The target is a bacterial toxin of the RelE/ParE family, from a type II toxin-antitoxin system, in which a protein that can halt the cell's growth is held in check by a partner antitoxin. The sequence used here may be one domain of it: MSYKIIPTEYFKQQVRRLQKSYPHIRNDLKGLSKILRQNHKAGRALGRGIYKIRLKSSDIPKGKRGGYRVITYVVDEEQKIRLLTIYIKPKKTTITDDEIMRIVQKEGLI

The site combines several kinds of surface. On the target's strands sit I50, Y73, K80 and R82; on its helices D76, E77, E78, M101, V104 and E107; and on its loops R48, V75, G108, L109 and I110. So there is a greasy area around I50, Y73, M101, V104 and I110, an acidic patch at E77 and E78, and basic side chains at R48, K80 and R82.

The binder is a nanobody, a single antibody domain, numbered straight along its chain. The starting design was: EVQLVESGGGVVQPGGSLRLSCVASRISYILGLIAWYRQTPGNQRDWLATIYGNGETYYADSVKGRFTVSRDNAKNTVYLQMNSLRPEDTALYYCRDRFYNYWGQGTLVTVSS

Backbone model:
Amino acid sequence: MSYKIIPTEYFKQQVRRLQKSYPHIRNDLKGLSKILRQNHKAGRALGRGIYKIRLKSSDIPKGKRGGYRVITYVVDEEQKIRLLTIYIKPKKTTITDDEIMRIVQKEGLI
Amino acid sequence: EVQLVESGGGVVQPGGSLRLSCVASRISYILGLIAWYRQTPGNQRDWLATIYGNGETYYADSVKGRFTVSRDNAKNTVYLQMNSLRPEDTALYYCRDRFYNYWGQGTLVTVSS
């Protein structure tokens, strides 16, 4: 049974921003849907139902380190996965709990 | 520490209505992502409805169309309006801050002739 994947407005904004430098991001995001259909709690657990998923970018040269990081929020009762944000290494190396909380609040989830 | 407090439970006849309320014990705590659950003896708590900070709502199929979750931000209160009540709705009803995982102690609803 697959959960419904729901991008937040903030996530959509980040995709549009990244697309300027990574034009194949939308096609790469099809890989995210495949990952989440196999495991709705994929990636590293960050607590409170929030996960961090690594996703390859076809716009990063082979042999170089990097790729997308997607932050999700999983709600089992509703069978929903909310996509909170996306960023790319090496441009952004990490994301803080405070940054995630600001997104959660701005999106009106809390 | 934050505690949630449910109220509005009681005894009602089948077909009747009740409105439950959920508030925080601390004035400074603003209710955000709130979900309602119910529990009968010997069973797990069943999810019923969720309301997000932005007012978005979701319902379990078992109560869709009969129950409505809402919020009044001026009063910092979340409500569960329960209509067309049935004997099988008899349970202890809880509200929960789903994000921070705070629970109330529950309010009893009994649907009986």

Nothing here was tested at the bench: the structures and the outcomes alike are computed predictions.

In the starting model, the binder's CDR3 supplied F99, which lay against the target's R48, I50, Y73, M101, V104 and I110. Beside it, Y100 covered R48, while R96 and R98 formed salt bridges with E77. From CDR1, L33 touched Y73. In CDR2, T50 and Y52 hydrogen-bonded to E78, the backbones of G53 and N54 paired with that of G108, E56 made a salt bridge with R82, and Y58 rested on E78 and K80 while hydrogen-bonding to R82. Framework residues Y37 and W47 met the acidic patch. This design was the first reference, and each trial was compared with the best design up to that point.

Trial 1 made one edit in CDR2, G53L. It came out level with the reference in silico, so the reference stayed. L53 kept the backbone hydrogen bond to the target's G108, and its new side chain reached I110, where Y100 also gained a contact. The added greasy contact probably counted for little, since predicted binding hardly moved.

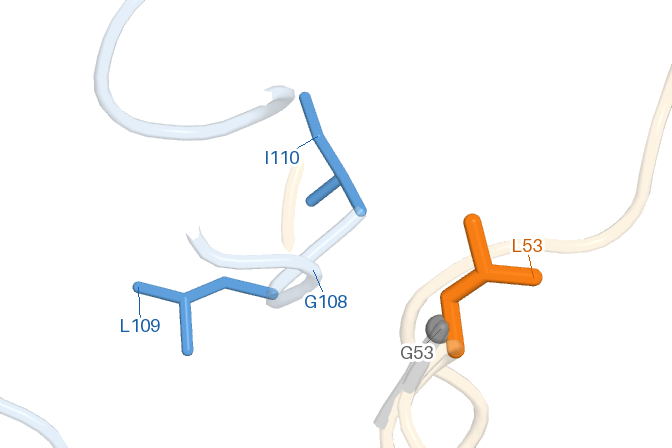
G53L in CDR2, with the old side chain in gray, the new one in orange and the target's G108, L109 and I110 in blue. Each close-up shows one of several predicted models, with close polar atoms joined by dashes; the description keeps to bonds found in a majority of the models.

Trial 2 turned to CDR3 with F99Y, which adds a single hydroxyl to the ring. The computed binding went down sharply, and the edit was dropped. Y99 still touched the target's R48, Y73, M101 and I110, and its backbone hydrogen-bonded to R48, but contact with I50 and V104 was gone. L33 also lost its hold on Y73. A likely reason is that the polar hydroxyl suits this greasy surface poorly.

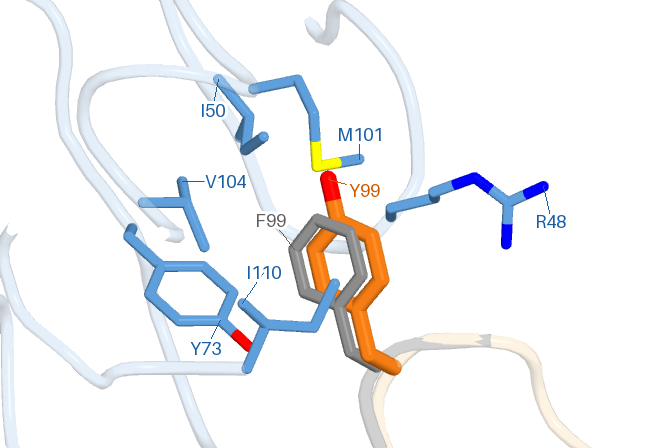
F99Y in CDR3, shown with the target's R48, I50, Y73, M101, V104 and I110.

Trial 3 paired L33P in CDR1 with F99D in CDR3. The pair is expected to hurt binding badly, and the reference was unchanged. L33 had touched the target's Y73, and F99 had covered the greasy area; in the variant, the model could place neither replacement reliably. A charged aspartate is a poor match for greasy neighbors, which may explain part of the loss, but the two edits came together and their shares can't be separated.

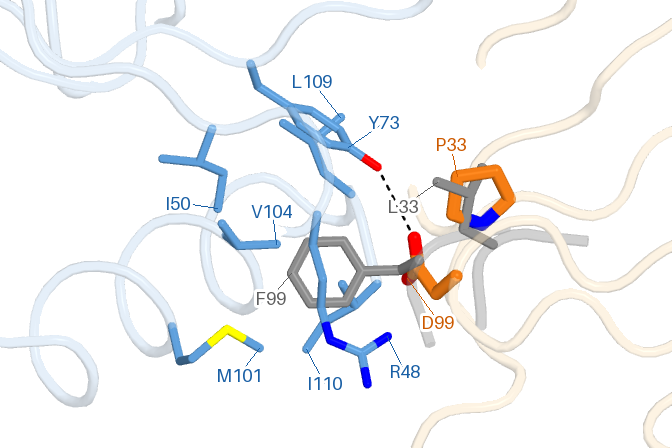
L33P/F99D, shown with the target's R48, I50, Y73, M101, V104, L109 and I110.

Trial 4 made two CDR2 edits, T50I/Y52W. The pair underperformed the reference in silico and was not kept. Both old residues had hydrogen-bonded to the target's E78, and both bonds disappeared. I50 made only faint contact with V75 and E78, while W52 shifted toward Y73 and V75 and kept touching R82 and L109. Tryptophan's extra bulk may have fitted poorly, but the trial can't say which edit did the harm.

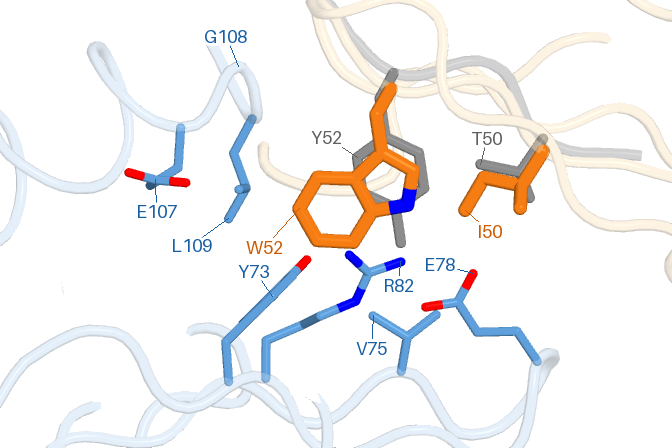
T50I/Y52W in CDR2, shown with the target's Y73, V75, E78, R82, E107, G108 and L109.

Trial 5 was E56Y, also in CDR2. Here the modelled interaction became much weaker, so E56 stayed. That glutamate had formed a salt bridge with the target's R82. Tyrosine has no negative charge to offer the arginine, which is the probable reason for the drop, and the position of Y56 could not be predicted with confidence.

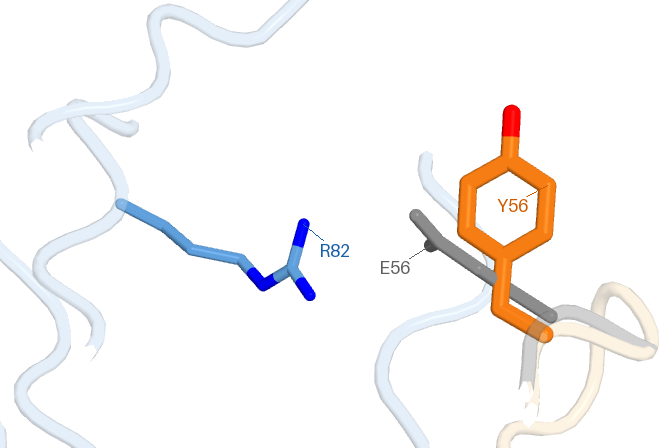
E56Y in CDR2, shown with the target's R82.

Trial 6 joined Y52L to Y58Q. Predicted binding fell a long way, and neither edit was carried forward. Y52 had bonded to the target's E78 and touched R82 and L109; Y58 had rested on E78 and K80 and bonded to R82. Neither new side chain had a trustworthy position in the model. Both edits remove an aromatic ring, a plausible source of the loss, though not one that can be pinned on either residue.

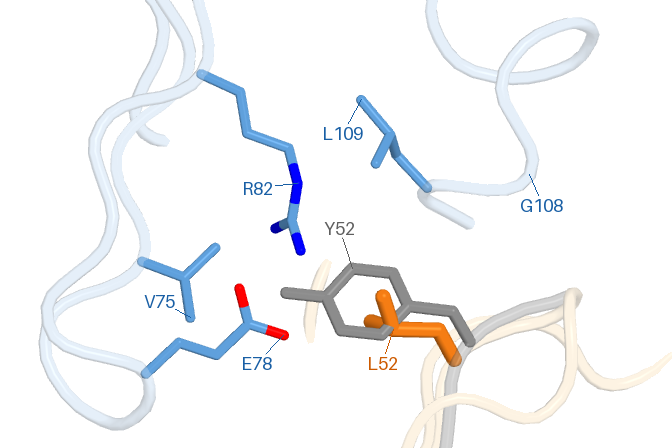
The Y52L half of the Y52L/Y58Q pair, shown with the target's V75, E78, R82, G108 and L109.

Trial 7 was Y100Q in CDR3. It is expected to hurt, by a plain margin, and the reference held. Y100 had laid its ring against the target's R48. Q100 hydrogen-bonded to that same arginine instead, and L33 lost its contact with Y73. The new bond evidently didn't compensate, perhaps because glutamine has no aromatic face to set against R48.

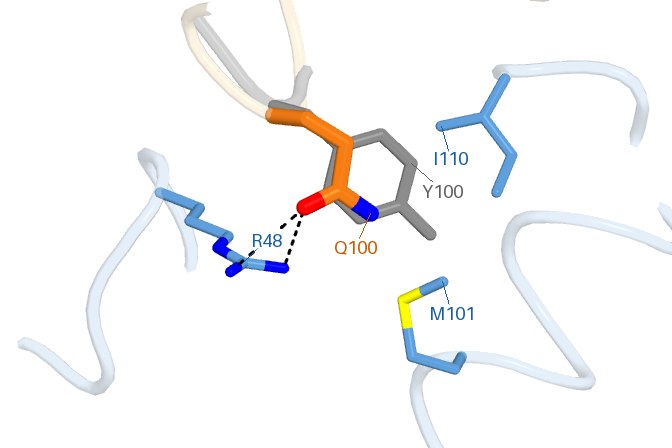
Y100Q in CDR3, shown with the target's R48, M101 and I110.

Trial 8 went back to CDR1 with L33Y. Computed binding went down, and L33 was retained. On its own, the new residue looked productive: Y33 kept the contact with the target's Y73 and added L109 and I110. Its neighbors paid for it, though, as R98 no longer lay against E77 and Y100 no longer covered R48. The larger side chain probably disturbed the CDR3 contacts around it.

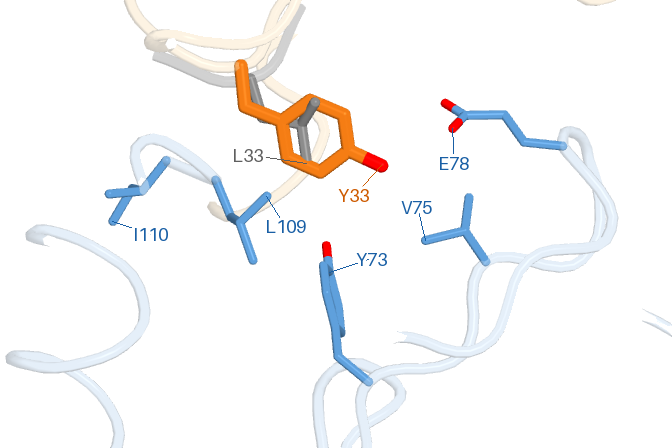
L33Y in CDR1, shown with the target's Y73, V75, E78, L109 and I110.

Trial 9 was Y58K in CDR2. This one underperformed heavily in silico, leaving the reference as it was. Y58 had sat against the target's E78 and K80 and hydrogen-bonded to R82, whereas K58 could not be placed dependably. Lysine loses the ring and brings a positive charge close to two others, K80 and R82, so repulsion is a reasonable guess.

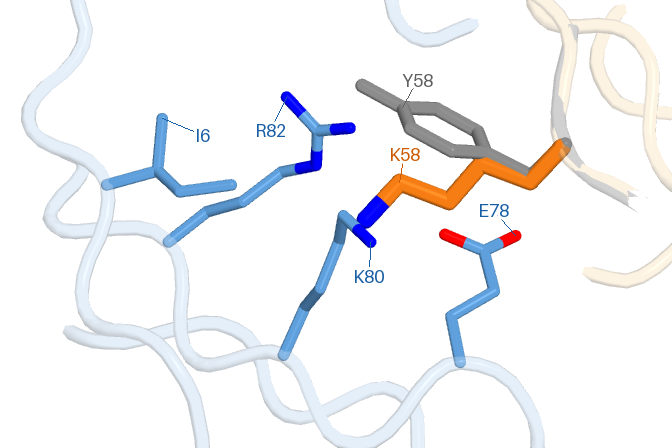
Y58K in CDR2, laid onto the earlier design's pose, with the target's I6, E78, K80 and R82.

Trial 10 put a charge in CDR1 with L33R. The modelled interaction weakened greatly, and the edit was discarded. Where L33 had touched the target's Y73, the model gave no dependable position for R33. An arginine's charge is probably costly among neighbors such as Y73, V75 and I110.

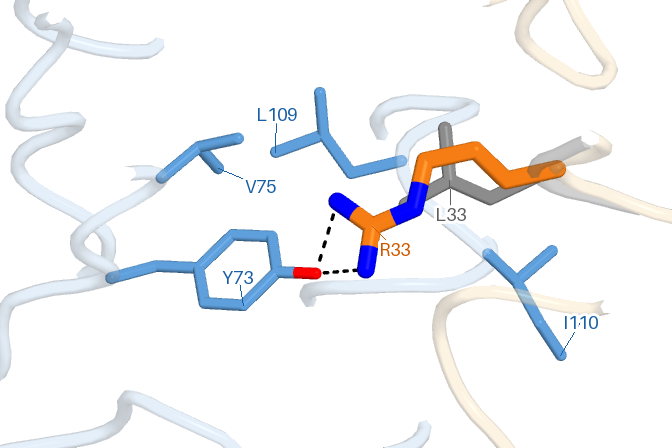
L33R in CDR1, shown with the target's Y73, V75, L109 and I110.

Trial 11 changed two CDR3 neighbors, R98N/F99V. The pair is predicted to bind far worse than the reference, which therefore stood. R98 had held the target's E77 by a salt bridge, and F99 had covered the greasy area. Asparagine carries no charge to pair with E77, and valine is much smaller than phenylalanine. Either loss could matter, but the trial doesn't separate them, and neither new residue was confidently placed.

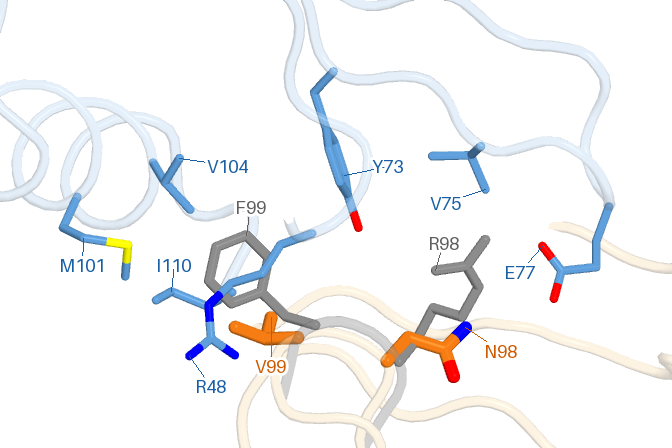
R98N/F99V in CDR3, laid onto the earlier design's pose, with the target's R48, Y73, V75, E77, M101, V104 and I110.

Trial 12 was Y52N in CDR2. It outperformed the reference in silico by a plain margin and became the new reference. That isn't obvious from its own contacts: Y52's hydrogen bond to the target's E78 was lost, and N52 only grazed E78, R82, G108 and L109. Around it, L33 moved from Y73 to V75 and I110, and T50 now hydrogen-bonded to E77, while Y37 lost its bond to E77 and W47 its contact with E78. The smaller side chain may have let the surroundings settle better, but the contacts don't settle the matter.

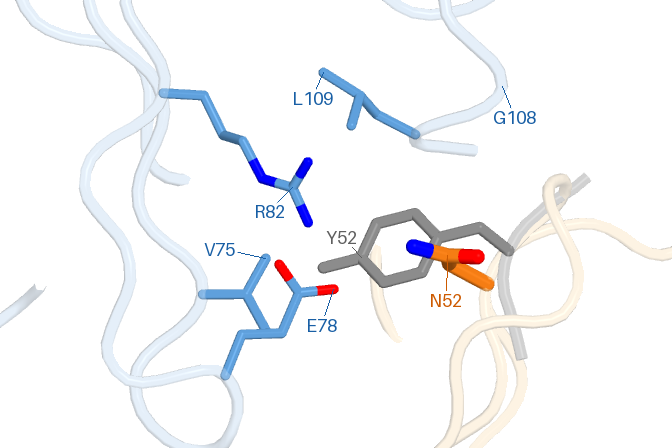
Y52N in CDR2, shown with the target's V75, E78, R82, G108 and L109.

Trial 13 built on N52 with T50L/Y100F, one edit in CDR2 and one in CDR3. Computed binding went up again, clearly, and both edits were carried forward. L50 gave up T50's hydrogen bond to the target's E77 and lay against E78 instead. F100 kept the contacts Y100 had in this reference, with R48 and M101. Both new side chains are greasier, which may suit the site, but the credit belongs to the pair.

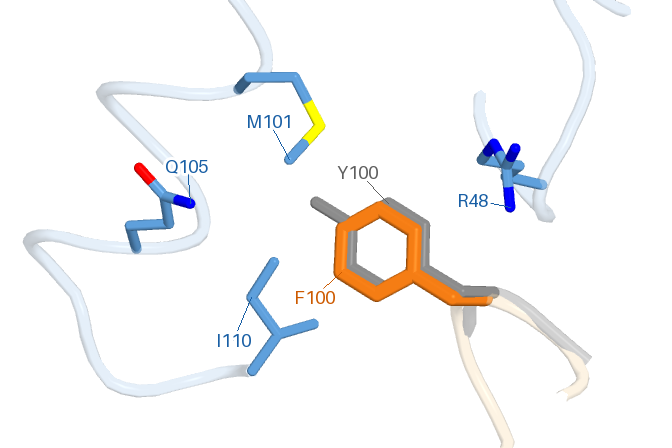
The Y100F half of the T50L/Y100F pair, shown with the target's R48, M101, Q105 and I110.

Trial 14 tested F99E in CDR3. It is expected to hurt severely, and the reference kept F99. In this reference, F99 touched the target's R48, I50, Y73, M101 and I110, and its backbone hydrogen-bonded to R48. E99 had no reliable position. Even with R48 nearby, a negative charge seems a poor substitute for a ring on this greasy surface.

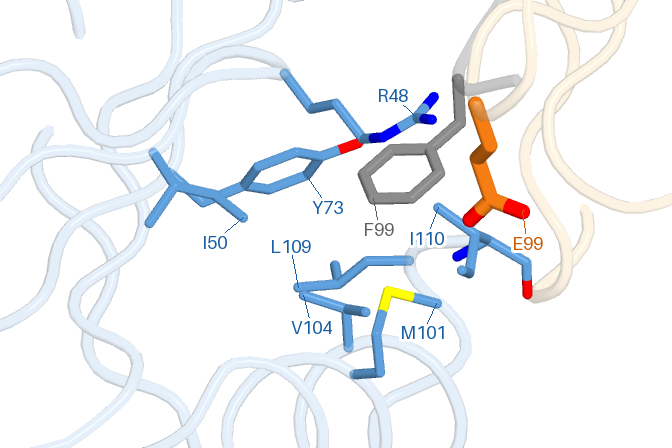
F99E in CDR3, laid onto the earlier design's pose, with the target's R48, I50, Y73, M101, V104, L109 and I110.

Trial 15 was L33V in CDR1, a modest trim. The modelled interaction got weaker, and L33 stayed. V33 still touched the target's I110, and contacts with E77 even appeared from Y37, L50 and R98. The contact list therefore doesn't explain the drop; valine's smaller size may leave the spot less well filled.

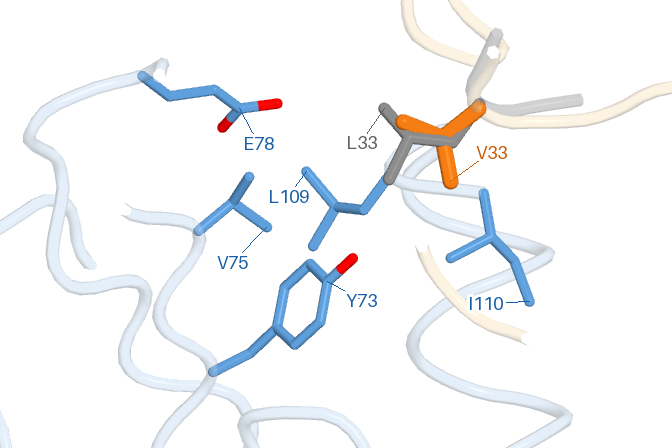
L33V in CDR1, shown with the target's Y73, V75, E78, L109 and I110.

Trial 16 combined N52E and N54Y in CDR2. The pair underperformed by a wide margin in silico and was rejected. N52 had made only light contact, but N54's side chain hydrogen-bonded to the backbone of the target's E107, and its backbone paired with G108. Neither replacement was placed with confidence. E52 brings a negative charge near the target's E78, and Y54 is much bulkier than asparagine; either could be at fault.

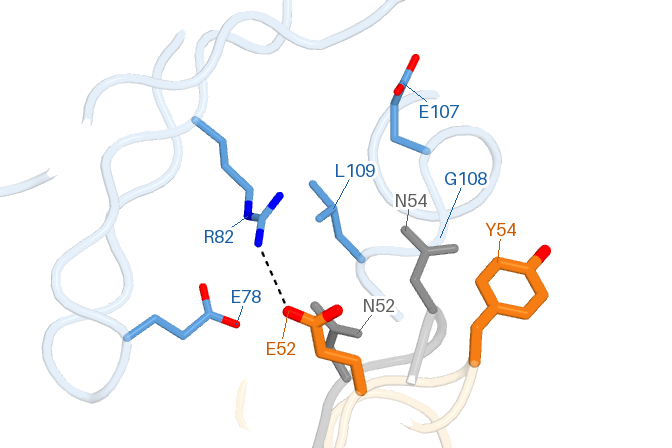
N52E/N54Y in CDR2, shown with the target's E78, R82, E107, G108 and L109.

The best design overall is therefore the one from trial 13, which carries Y52N, T50L and Y100F and is predicted to bind far better than the start: EVQLVESGGGVVQPGGSLRLSCVASRISYILGLIAWYRQTPGNQRDWLALINGNGETYYADSVKGRFTVSRDNAKNTVYLQMNSLRPEDTALYYCRDRFFNYWGQGTLVTVSS

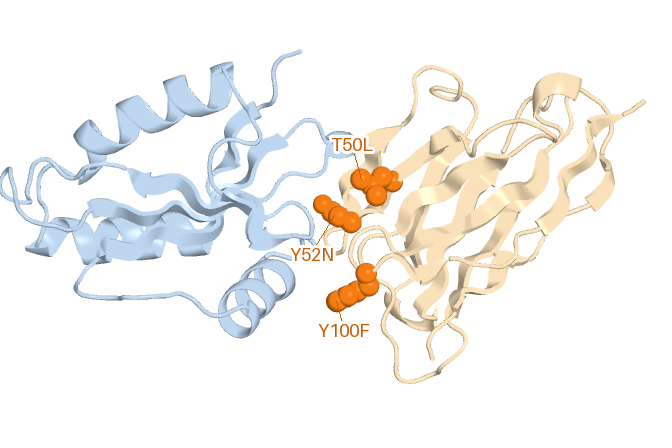
The whole final complex, with the target in pale blue, the binder in pale orange and the side chains that differ from the start as orange spheres.

So what does this target seem to want from a binder? The predictions favor a phenylalanine at 99, set against the target's R48, I50, Y73, M101 and I110. Tyrosine and glutamate there each cost a great deal alone, and aspartate and valine failed in pairs. Next to it, position 100 favors an aromatic residue over R48 and M101: glutamine was worse, and phenylalanine did well, though only alongside T50L. Position 33 favors leucine, since valine, tyrosine and arginine all lost ground, arginine most of all.

Charge should answer charge. The predictions favor a glutamate at 56 facing the target's R82, and they advise against a lysine at 58, near K80 and R82, where tyrosine served better. Keeping R98 opposite E77 looks sensible, though it was only changed together with F99.

In the rest of CDR2, a small asparagine at 52 was favored over tyrosine, and leucine at 50 did well in its pair. Asparagine at 54 is worth keeping for its bonds to E107 and G108, with the caution that it was tested only alongside N52E. Position 53 looks tolerant, as leucine changed almost nothing. Above all, the predictions warn against putting charge or extra polarity on the greasy surface that F99 covers.